Student: The target is a sigma-70 family RNA polymerase sigma factor from Simiduia: MKSNQDHAEQLWQQYASGIVRTLASYELDSQLREDLAQEIFCAIAQSVERILAAENPRAYVFRIAHNVAVDHVARQVRDKAETHEPGQLAQLQEQSSDAGSDCPAEQVHKNQQQAALARAVQQLAAPYRQVILLLLEDLSANEIADVLQVSAGAVRVRINRAKTELRSVLQDGRQ

The starting nanobody, numbered sequentially rather than by an antibody scheme, is: QVQLVESGGGLVQPGRSLRLSCAASGYSIRFLIMAWYRQAPGKQRELVASILGNFLPDYADSVKGRFTISRDNGKNTVYLQMNSLKPEDTAVYYCNVKNSDYWGQGTQVTVSS

Modelled complex:
Amino acid sequence: MKSNQDHAEQLWQQYASGIVRTLASYELDSQLREDLAQEIFCAIAQSVERILAAENPRAYVFRIAHNVAVDHVARQVRDKAETHEPGQLAQLQEQSSDAGSDCPAEQVHKNQQQAALARAVQQLAAPYRQVILLLLEDLSANEIADVLQVSAGAVRVRINRAKTELRSVLQDGRQ
Amino acid sequence: QVQLVESGGGLVQPGRSLRLSCAASGYSIRFLIMAWYRQAPGKQRELVASILGNFLPDYADSVKGRFTISRDNGKNTVYLQMNSLKPEDTAVYYCNVKNSDYWGQGTQVTVSS
Repeated sequence: MKSNQDHAEQLWQQYASGIVRTLASYELDSQLREDLAQEIFCAIAQSVERILAAENPRAYVFRIAHNVAVDHVARQVRDKAETHEPGQLAQLQEQSSDAGSDCPAEQVHKNQQQAALARAVQQLAAPYRQVILLLLEDLSANEIADVLQVSAGAVRVRINRAKTELRSVLQDGRQ
Repeated sequence: QVQLVESGGGLVQPGRSLRLSCAASGYSIRFLIMAWYRQAPGKQRELVASILGNFLPDYADSVKGRFTISRDNGKNTVYLQMNSLKPEDTAVYYCNVKNSDYWGQGTQVTVSS
């Protein structure tokens, strides 16, 4: 029988590409994204038995990744506020616009269309961006509701609004 | 590098249906906007439909309600279901990564009595 370490590596091989693609929406710095990816792997490794027993292992894995990423963002906001460097928050916003072209997903999908899509998705408000990224990973509305811990009805409304906003951005951006 | 191969074209009578497929290799199409274009003899190539993921299709007005674009990312394939075909749908249909130089060779669709 395979060890839990072997199963964790298999789960990572299966889901890592999708997970890493979503991390650019949470963290702009490439080194911090690597650290975040390692945190997510460790969380998956600690949850192997629960993931394998879940009705939907994929949704469970993306829920772990989401929770770790949200926790990371909350820590970054708190740490910056404690340093009292107002211009640093503005610099992070500036780097966000530039980092969209330098994210790890861009190295795997280097072409003009993928960069334009990344820029369009980054223009969305965070709840819409989260839903669009999960839809791009082929999660259903029910799976997204499980990942984000919101009702299925709230997810359907959010999906519809996110689609409308994305269509508008893609048309105005002359894609 | 990216290779697109269309199939499923043919000769059909008006009112009938046809399903086109576009198999992609070399790159995953998951995060690409994929499109179908068509070109009738003597006319410019025109956009028929495009799709992002499995959730954001867009259609030319002339085909809305009759054509459906879809994709299967597991098979790296894009489809165009063409219902209620008309003679004016006669053209070579091309698969394309939207706004790129990546085109298939095309598949002929002829709608004729």

Where do they meet?

Tutor: Mostly on target helices. The nanobody's CDR2 covers a hydrophobic patch around the target's Leu117, Ile132, Leu135, Leu136 and Leu166, bordered by Lys163 and Arg167. CDR1 reaches Arg21 and Asp138, and CDR3 lies near Gln113. All structures and outcomes here are a model's predictions, plausible but untested by experiment.

Student: What happens with asparagine in place of the binder's Leu56, which packs against the target's Lys163, Leu166 and Arg167?

Tutor: Computed binding goes down sharply, and no reliable pose emerges. A shorter, polar side chain probably cannot cover Leu166 and the carbon stems of its charged neighbours.

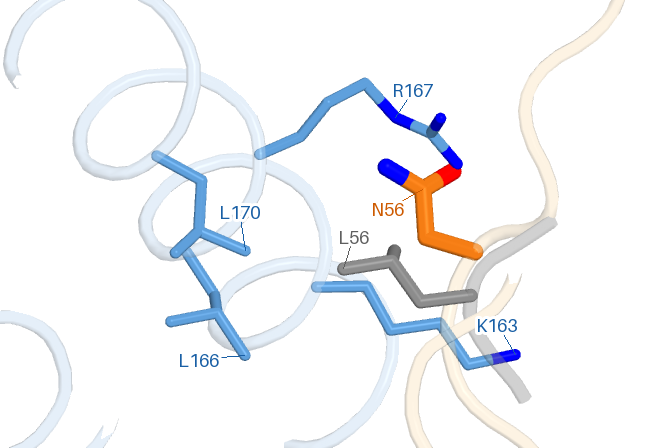
Asparagine in place of Leu56, overlaid on the earlier pose, with the old side chain gray, the new one orange, and target Lys163, Leu166, Arg167 and Leu170 blue. Each close-up shows one of several predicted models, with close polar atoms joined by dashes; the description keeps to bonds found in a majority of the models.

Student: And serine in place of Gly26 with glycine in place of Asn99? Gly26 has no lasting contact, while Asn99 grazes the target's Gln113 and Gln175.

Tutor: Predicted binding is essentially unchanged, so the starting design remains the running best. Ser26 makes no steady contact, and Gly99 hydrogen-bonds to Gln113 through its backbone. Asparagine's side chain seems dispensable here.

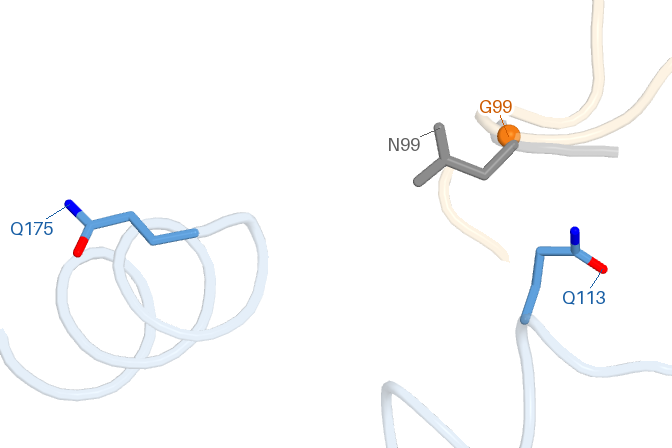
Glycine in place of Asn99, with target Gln113 and Gln175.

Student: The binder's Phe55 rests on the target's Ile132, Leu135, Leu136 and Lys163. What about isoleucine there?

Tutor: That is predicted to weaken binding greatly, leaving the pose uncertain. Isoleucine is hydrophobic too, but its branched shape probably cannot span the patch as a flat ring does.

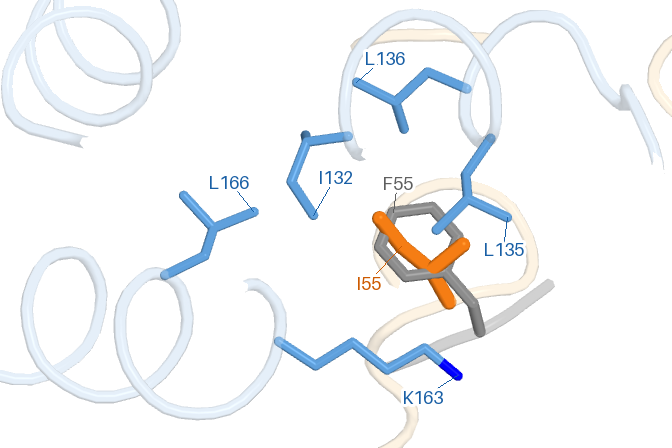
Isoleucine in place of Phe55, with target Ile132, Leu135, Leu136, Lys163 and Leu166.

Student: Suppose serine in place of Gly26 comes with glutamate in place of Pro57, whose backbone bonds to the target's Arg167.

Tutor: The modelled interface improves, making this the running best. Glu57 keeps that bond, and Ser26 brushes the target's Asp102. A negative charge may suit the nearby basic residues, but Glu57 forms no salt bridge, and neither change can take sole credit.

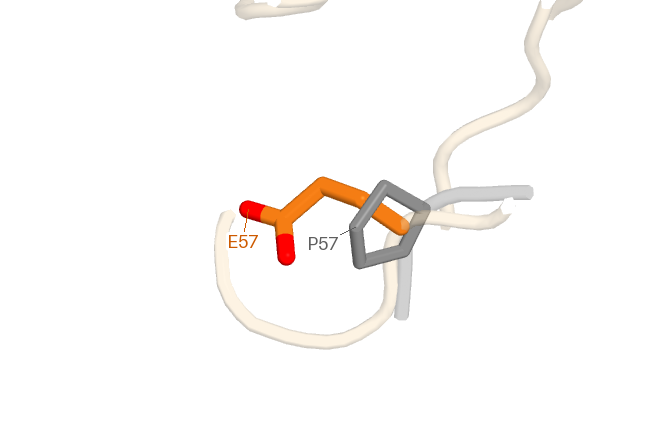
Glutamate in place of Pro57, with no target residue close enough to show.

Student: The binder's Arg30 forms a salt bridge with the target's Asp138, and its Tyr102 leans on His109. What about leucine in place of Arg30 and lysine in place of Tyr102?

Tutor: This variant is predicted to bind worse. The pose shifts, Leu30 only skims Leu136, and Lys102 finds no stable partner. Losing either the charge pair or the ring's packing could be responsible.

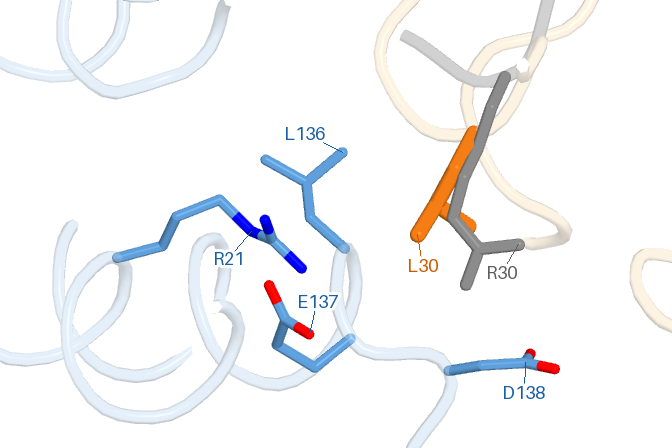
Leucine in place of Arg30, with target Arg21, Leu136, Glu137 and Asp138.

Student: What if leucine in place of Arg30 accompanies serine in place of Asn99, whose backbone now bonds to the target's Gln113?

Tutor: Computed binding goes down here too. Leu30 grazes Arg21 and Leu136, and Ser99 trades its bond for a faint touch on His109. The missing salt bridge is common to both variants, which suggests it matters.

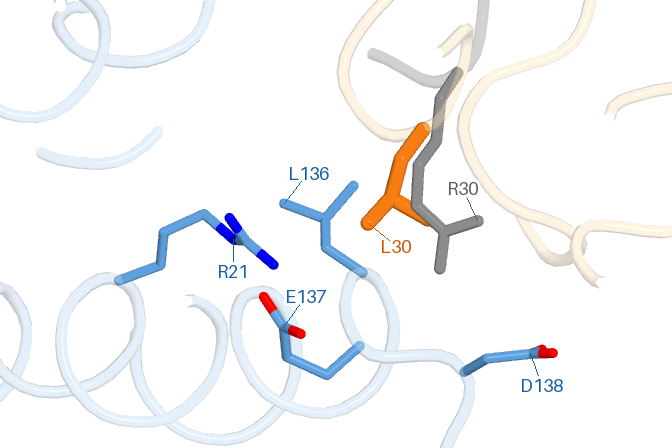
Leucine in place of Arg30, with target Arg21, Leu136, Glu137 and Asp138.

Student: How about asparagine in place of Phe31, which packs against the target's Arg21 and Leu136?

Tutor: It is predicted to strengthen binding and becomes the running best. Asn31 sits against Leu117. Despite some losses elsewhere, the binder's Arg30 gains a salt bridge with Glu137, Ile33 a backbone bond to Gln113, and Phe55 contact with Leu166. Removing the bulky ring may let these neighbours settle closer.

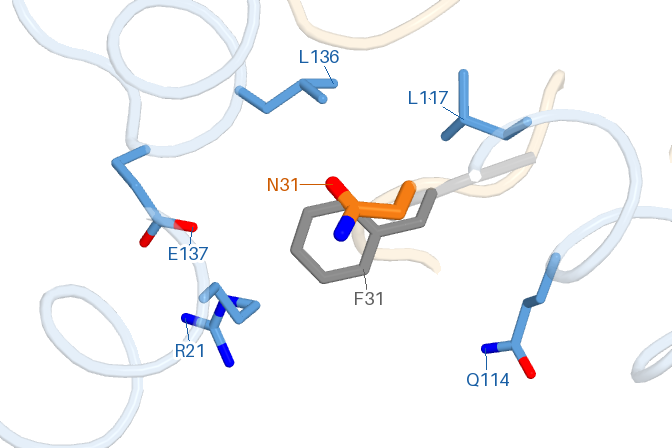
Asparagine in place of Phe31, with target Arg21, Gln114, Leu117, Leu136 and Glu137.

Student: And threonine in place of Ser28, which lightly touches the target's Lys110?

Tutor: Computed binding holds about level, and Ser28 stays. Threonine makes the same faint contact, so its extra methyl seems to add little. The binder's Arg30 loses its bridge to Glu137 without evident cost.

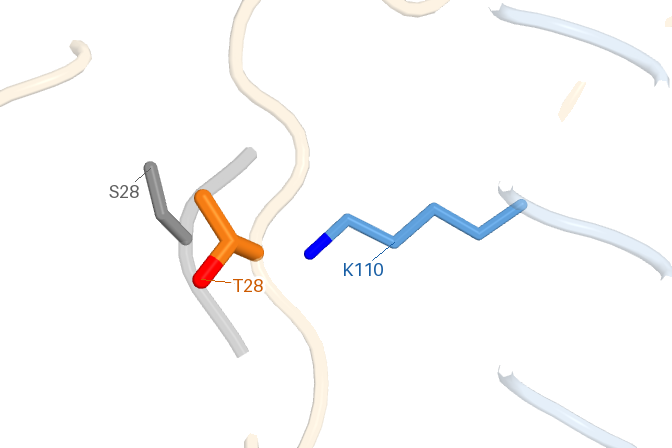
Threonine in place of Ser28, with target Lys110.

Student: What about tyrosine in place of Leu56, still against the target's Lys163, Leu166 and Arg167?

Tutor: The modelled interface deteriorates. Tyr56 lies on Arg167 and Leu170 as the pose shifts, and the binder loses Phe55's contact with Leu166 and Asn73's bond to Asp138. Given the asparagine result, this spot appears to want both leucine's hydrophobicity and its size.

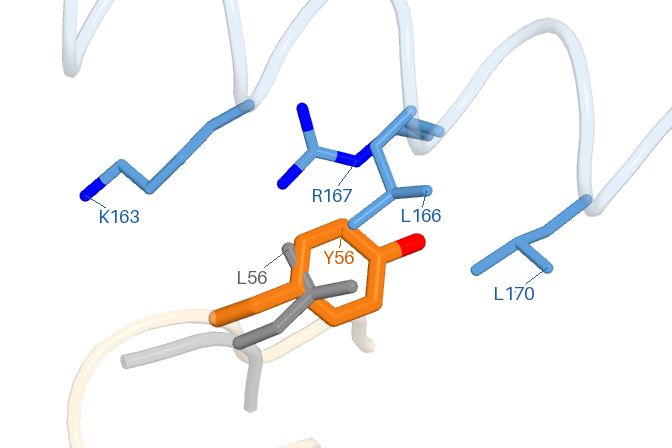
Tyrosine in place of Leu56, with target Lys163, Leu166, Arg167 and Leu170.

Student: Consider asparagine in place of Arg30 with alanine in place of Ile33. Arg30 bridges to the target's Glu137 and Asp138 but sits near the like-charged Arg21; Ile33's backbone bonds to Gln113.

Tutor: Computed binding goes down steeply. The pose moves and Asn30 has no steady contact, though Ala33 keeps the backbone bond. The salt bridges probably outweigh any repulsion from Arg21, but trimming Ile33 may also contribute.

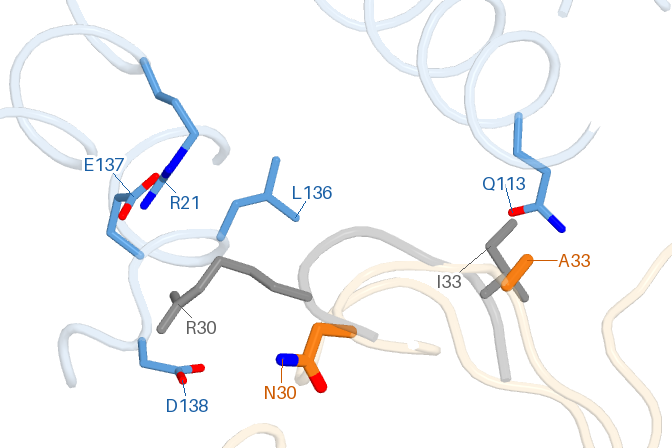
Asparagine in place of Arg30 and alanine in place of Ile33, with target Arg21, Gln113, Leu136, Glu137 and Asp138.

Student: Then leucine in place of Ile29 with glycine in place of Asn99? Ile29 has no steady contact, and Asn99 just brushes the target's His109.

Tutor: This variant is predicted to bind better and takes over as the running best. Neither position gains contacts, but the binder's Val97 now packs against Lys110, while Lys98 bonds to His109 and Arg30 to Leu136's backbone. Some other packing on His109 and Gln113 is lost. The loops may be settling differently, though the changes cannot be separated.

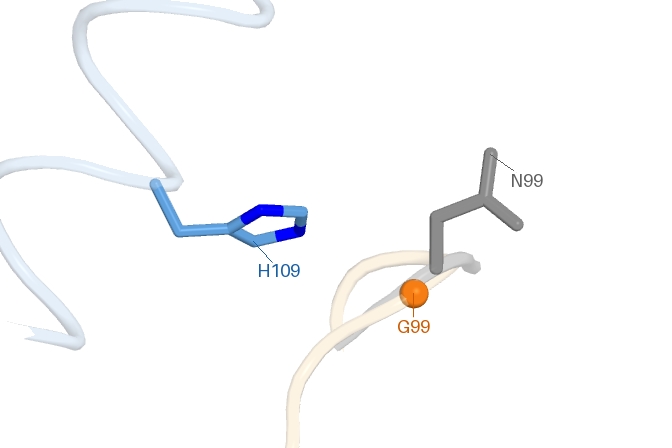
Glycine in place of Asn99, with target His109.

Student: What of valine in place of Leu52 and histidine in place of Phe55? Leu52 covers the target's Leu117 and Leu136, and Phe55 spans the patch from Ile132 to Leu166.

Tutor: The modelled interface deteriorates badly, with no dependable pose. Valine is shorter and histidine more polar, so either could leave the hydrophobic patch poorly covered.

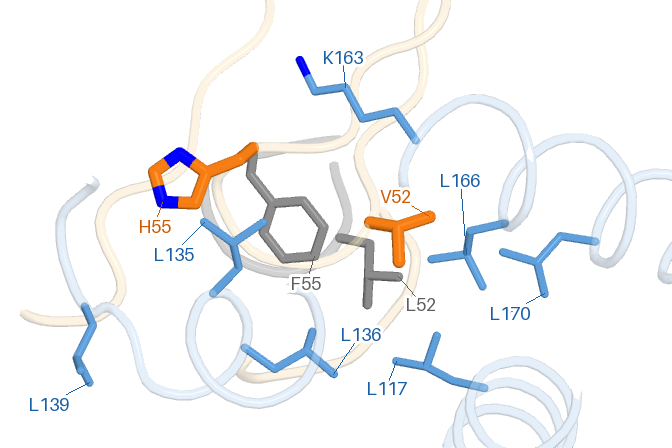
Valine in place of Leu52 and histidine in place of Phe55, with target Leu117, Leu135, Leu136, Leu139, Lys163, Leu166 and Leu170.

Student: And tryptophan in place of that same Phe55, with leucine in place of Ile33, which packs on and bonds to the target's Gln113?

Tutor: In the model, it scores far below the running best. Trp55 keeps phenylalanine's partners and adds hydrogen bonds to Leu135 and Lys163, so its contacts don't explain the drop. Leu33 keeps its bond but loses its packing, and the binder's Tyr27, Arg30 and Asn73 lose contacts too. The larger ring may displace its neighbours, or Leu33 may fit poorly.

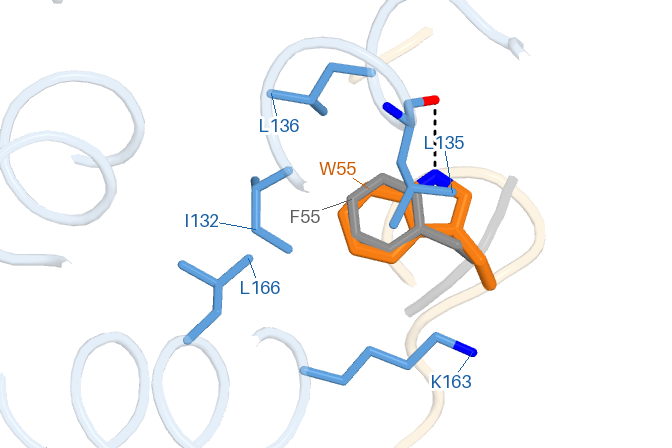
Tryptophan in place of Phe55, with target Ile132, Leu135, Leu136, Lys163 and Leu166.

Student: What about leucine in place of Gly99, which grazes the target's His109?

Tutor: That is predicted to weaken binding. Leu99 finds no steady partner, and the binder's Val97, Lys98 and Ser100 lose contacts with Lys110, His109 and Glu106 respectively. A bulky residue probably disturbs the loop's shape.

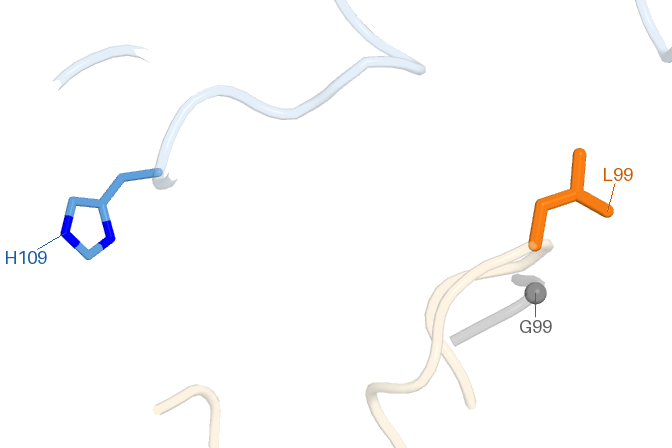
Leucine in place of Gly99, with target His109.

Student: And alanine in place of Gly53, which lightly touches the target's Leu136?

Tutor: Computed binding goes down. Ala53 touches Leu136 just as lightly, and the binder's Asn54 gains a bond to Asp138, but Leu52 leaves Leu136 and Ser100 loses its bond to His109. Even a methyl may distort this turn.

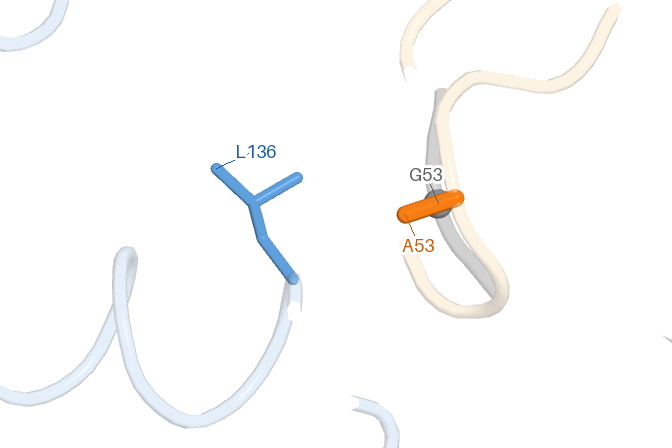
Alanine in place of Gly53, with target Leu136.

Student: Which design comes out best overall?

Tutor: The one carrying Ser26, Leu29, Asn31, Glu57 and Gly99. It is predicted to bind far better than the start, with a confidently modelled interface: QVQLVESGGGLVQPGRSLRLSCAASSYSLRNLIMAWYRQAPGKQRELVASILGNFLEDYADSVKGRFTISRDNGKNTVYLQMNSLKPEDTAVYYCNVKGSDYWGQGTQVTVSS

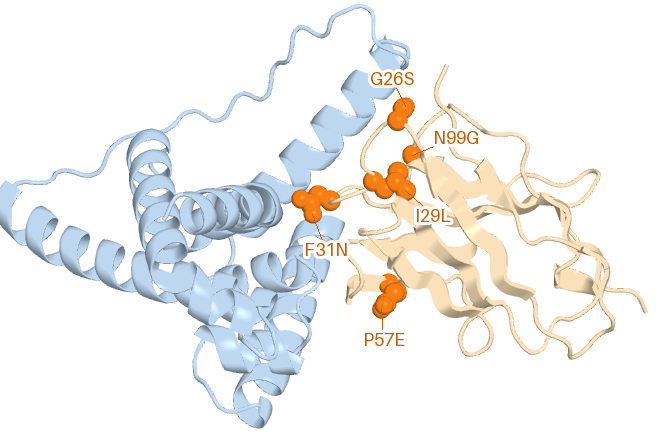
The final complex, with the target pale blue, the binder pale orange and side chains that differ from the start as orange spheres.

Student: So what does this target want from a binder?

Tutor: The predictions favor well-fitted hydrophobic side chains on the patch around its Leu136 and Leu166: phenylalanine at binder position 55, leucine at 56 and probably leucine at 52. They also favor arginine at 30, facing the target's Glu137 and Asp138, and asparagine over phenylalanine at 31. Backbone bonds from the binder's Ile33, Glu57 and Lys98 hold the target's Gln113, Arg167 and His109, and the binder's Asp58 pairs with Arg167. Glycine suits 53 and 99. The changes to avoid appear to be removing the charge at 30, adding polarity or altering size at 55 and 56, and crowding those glycine positions.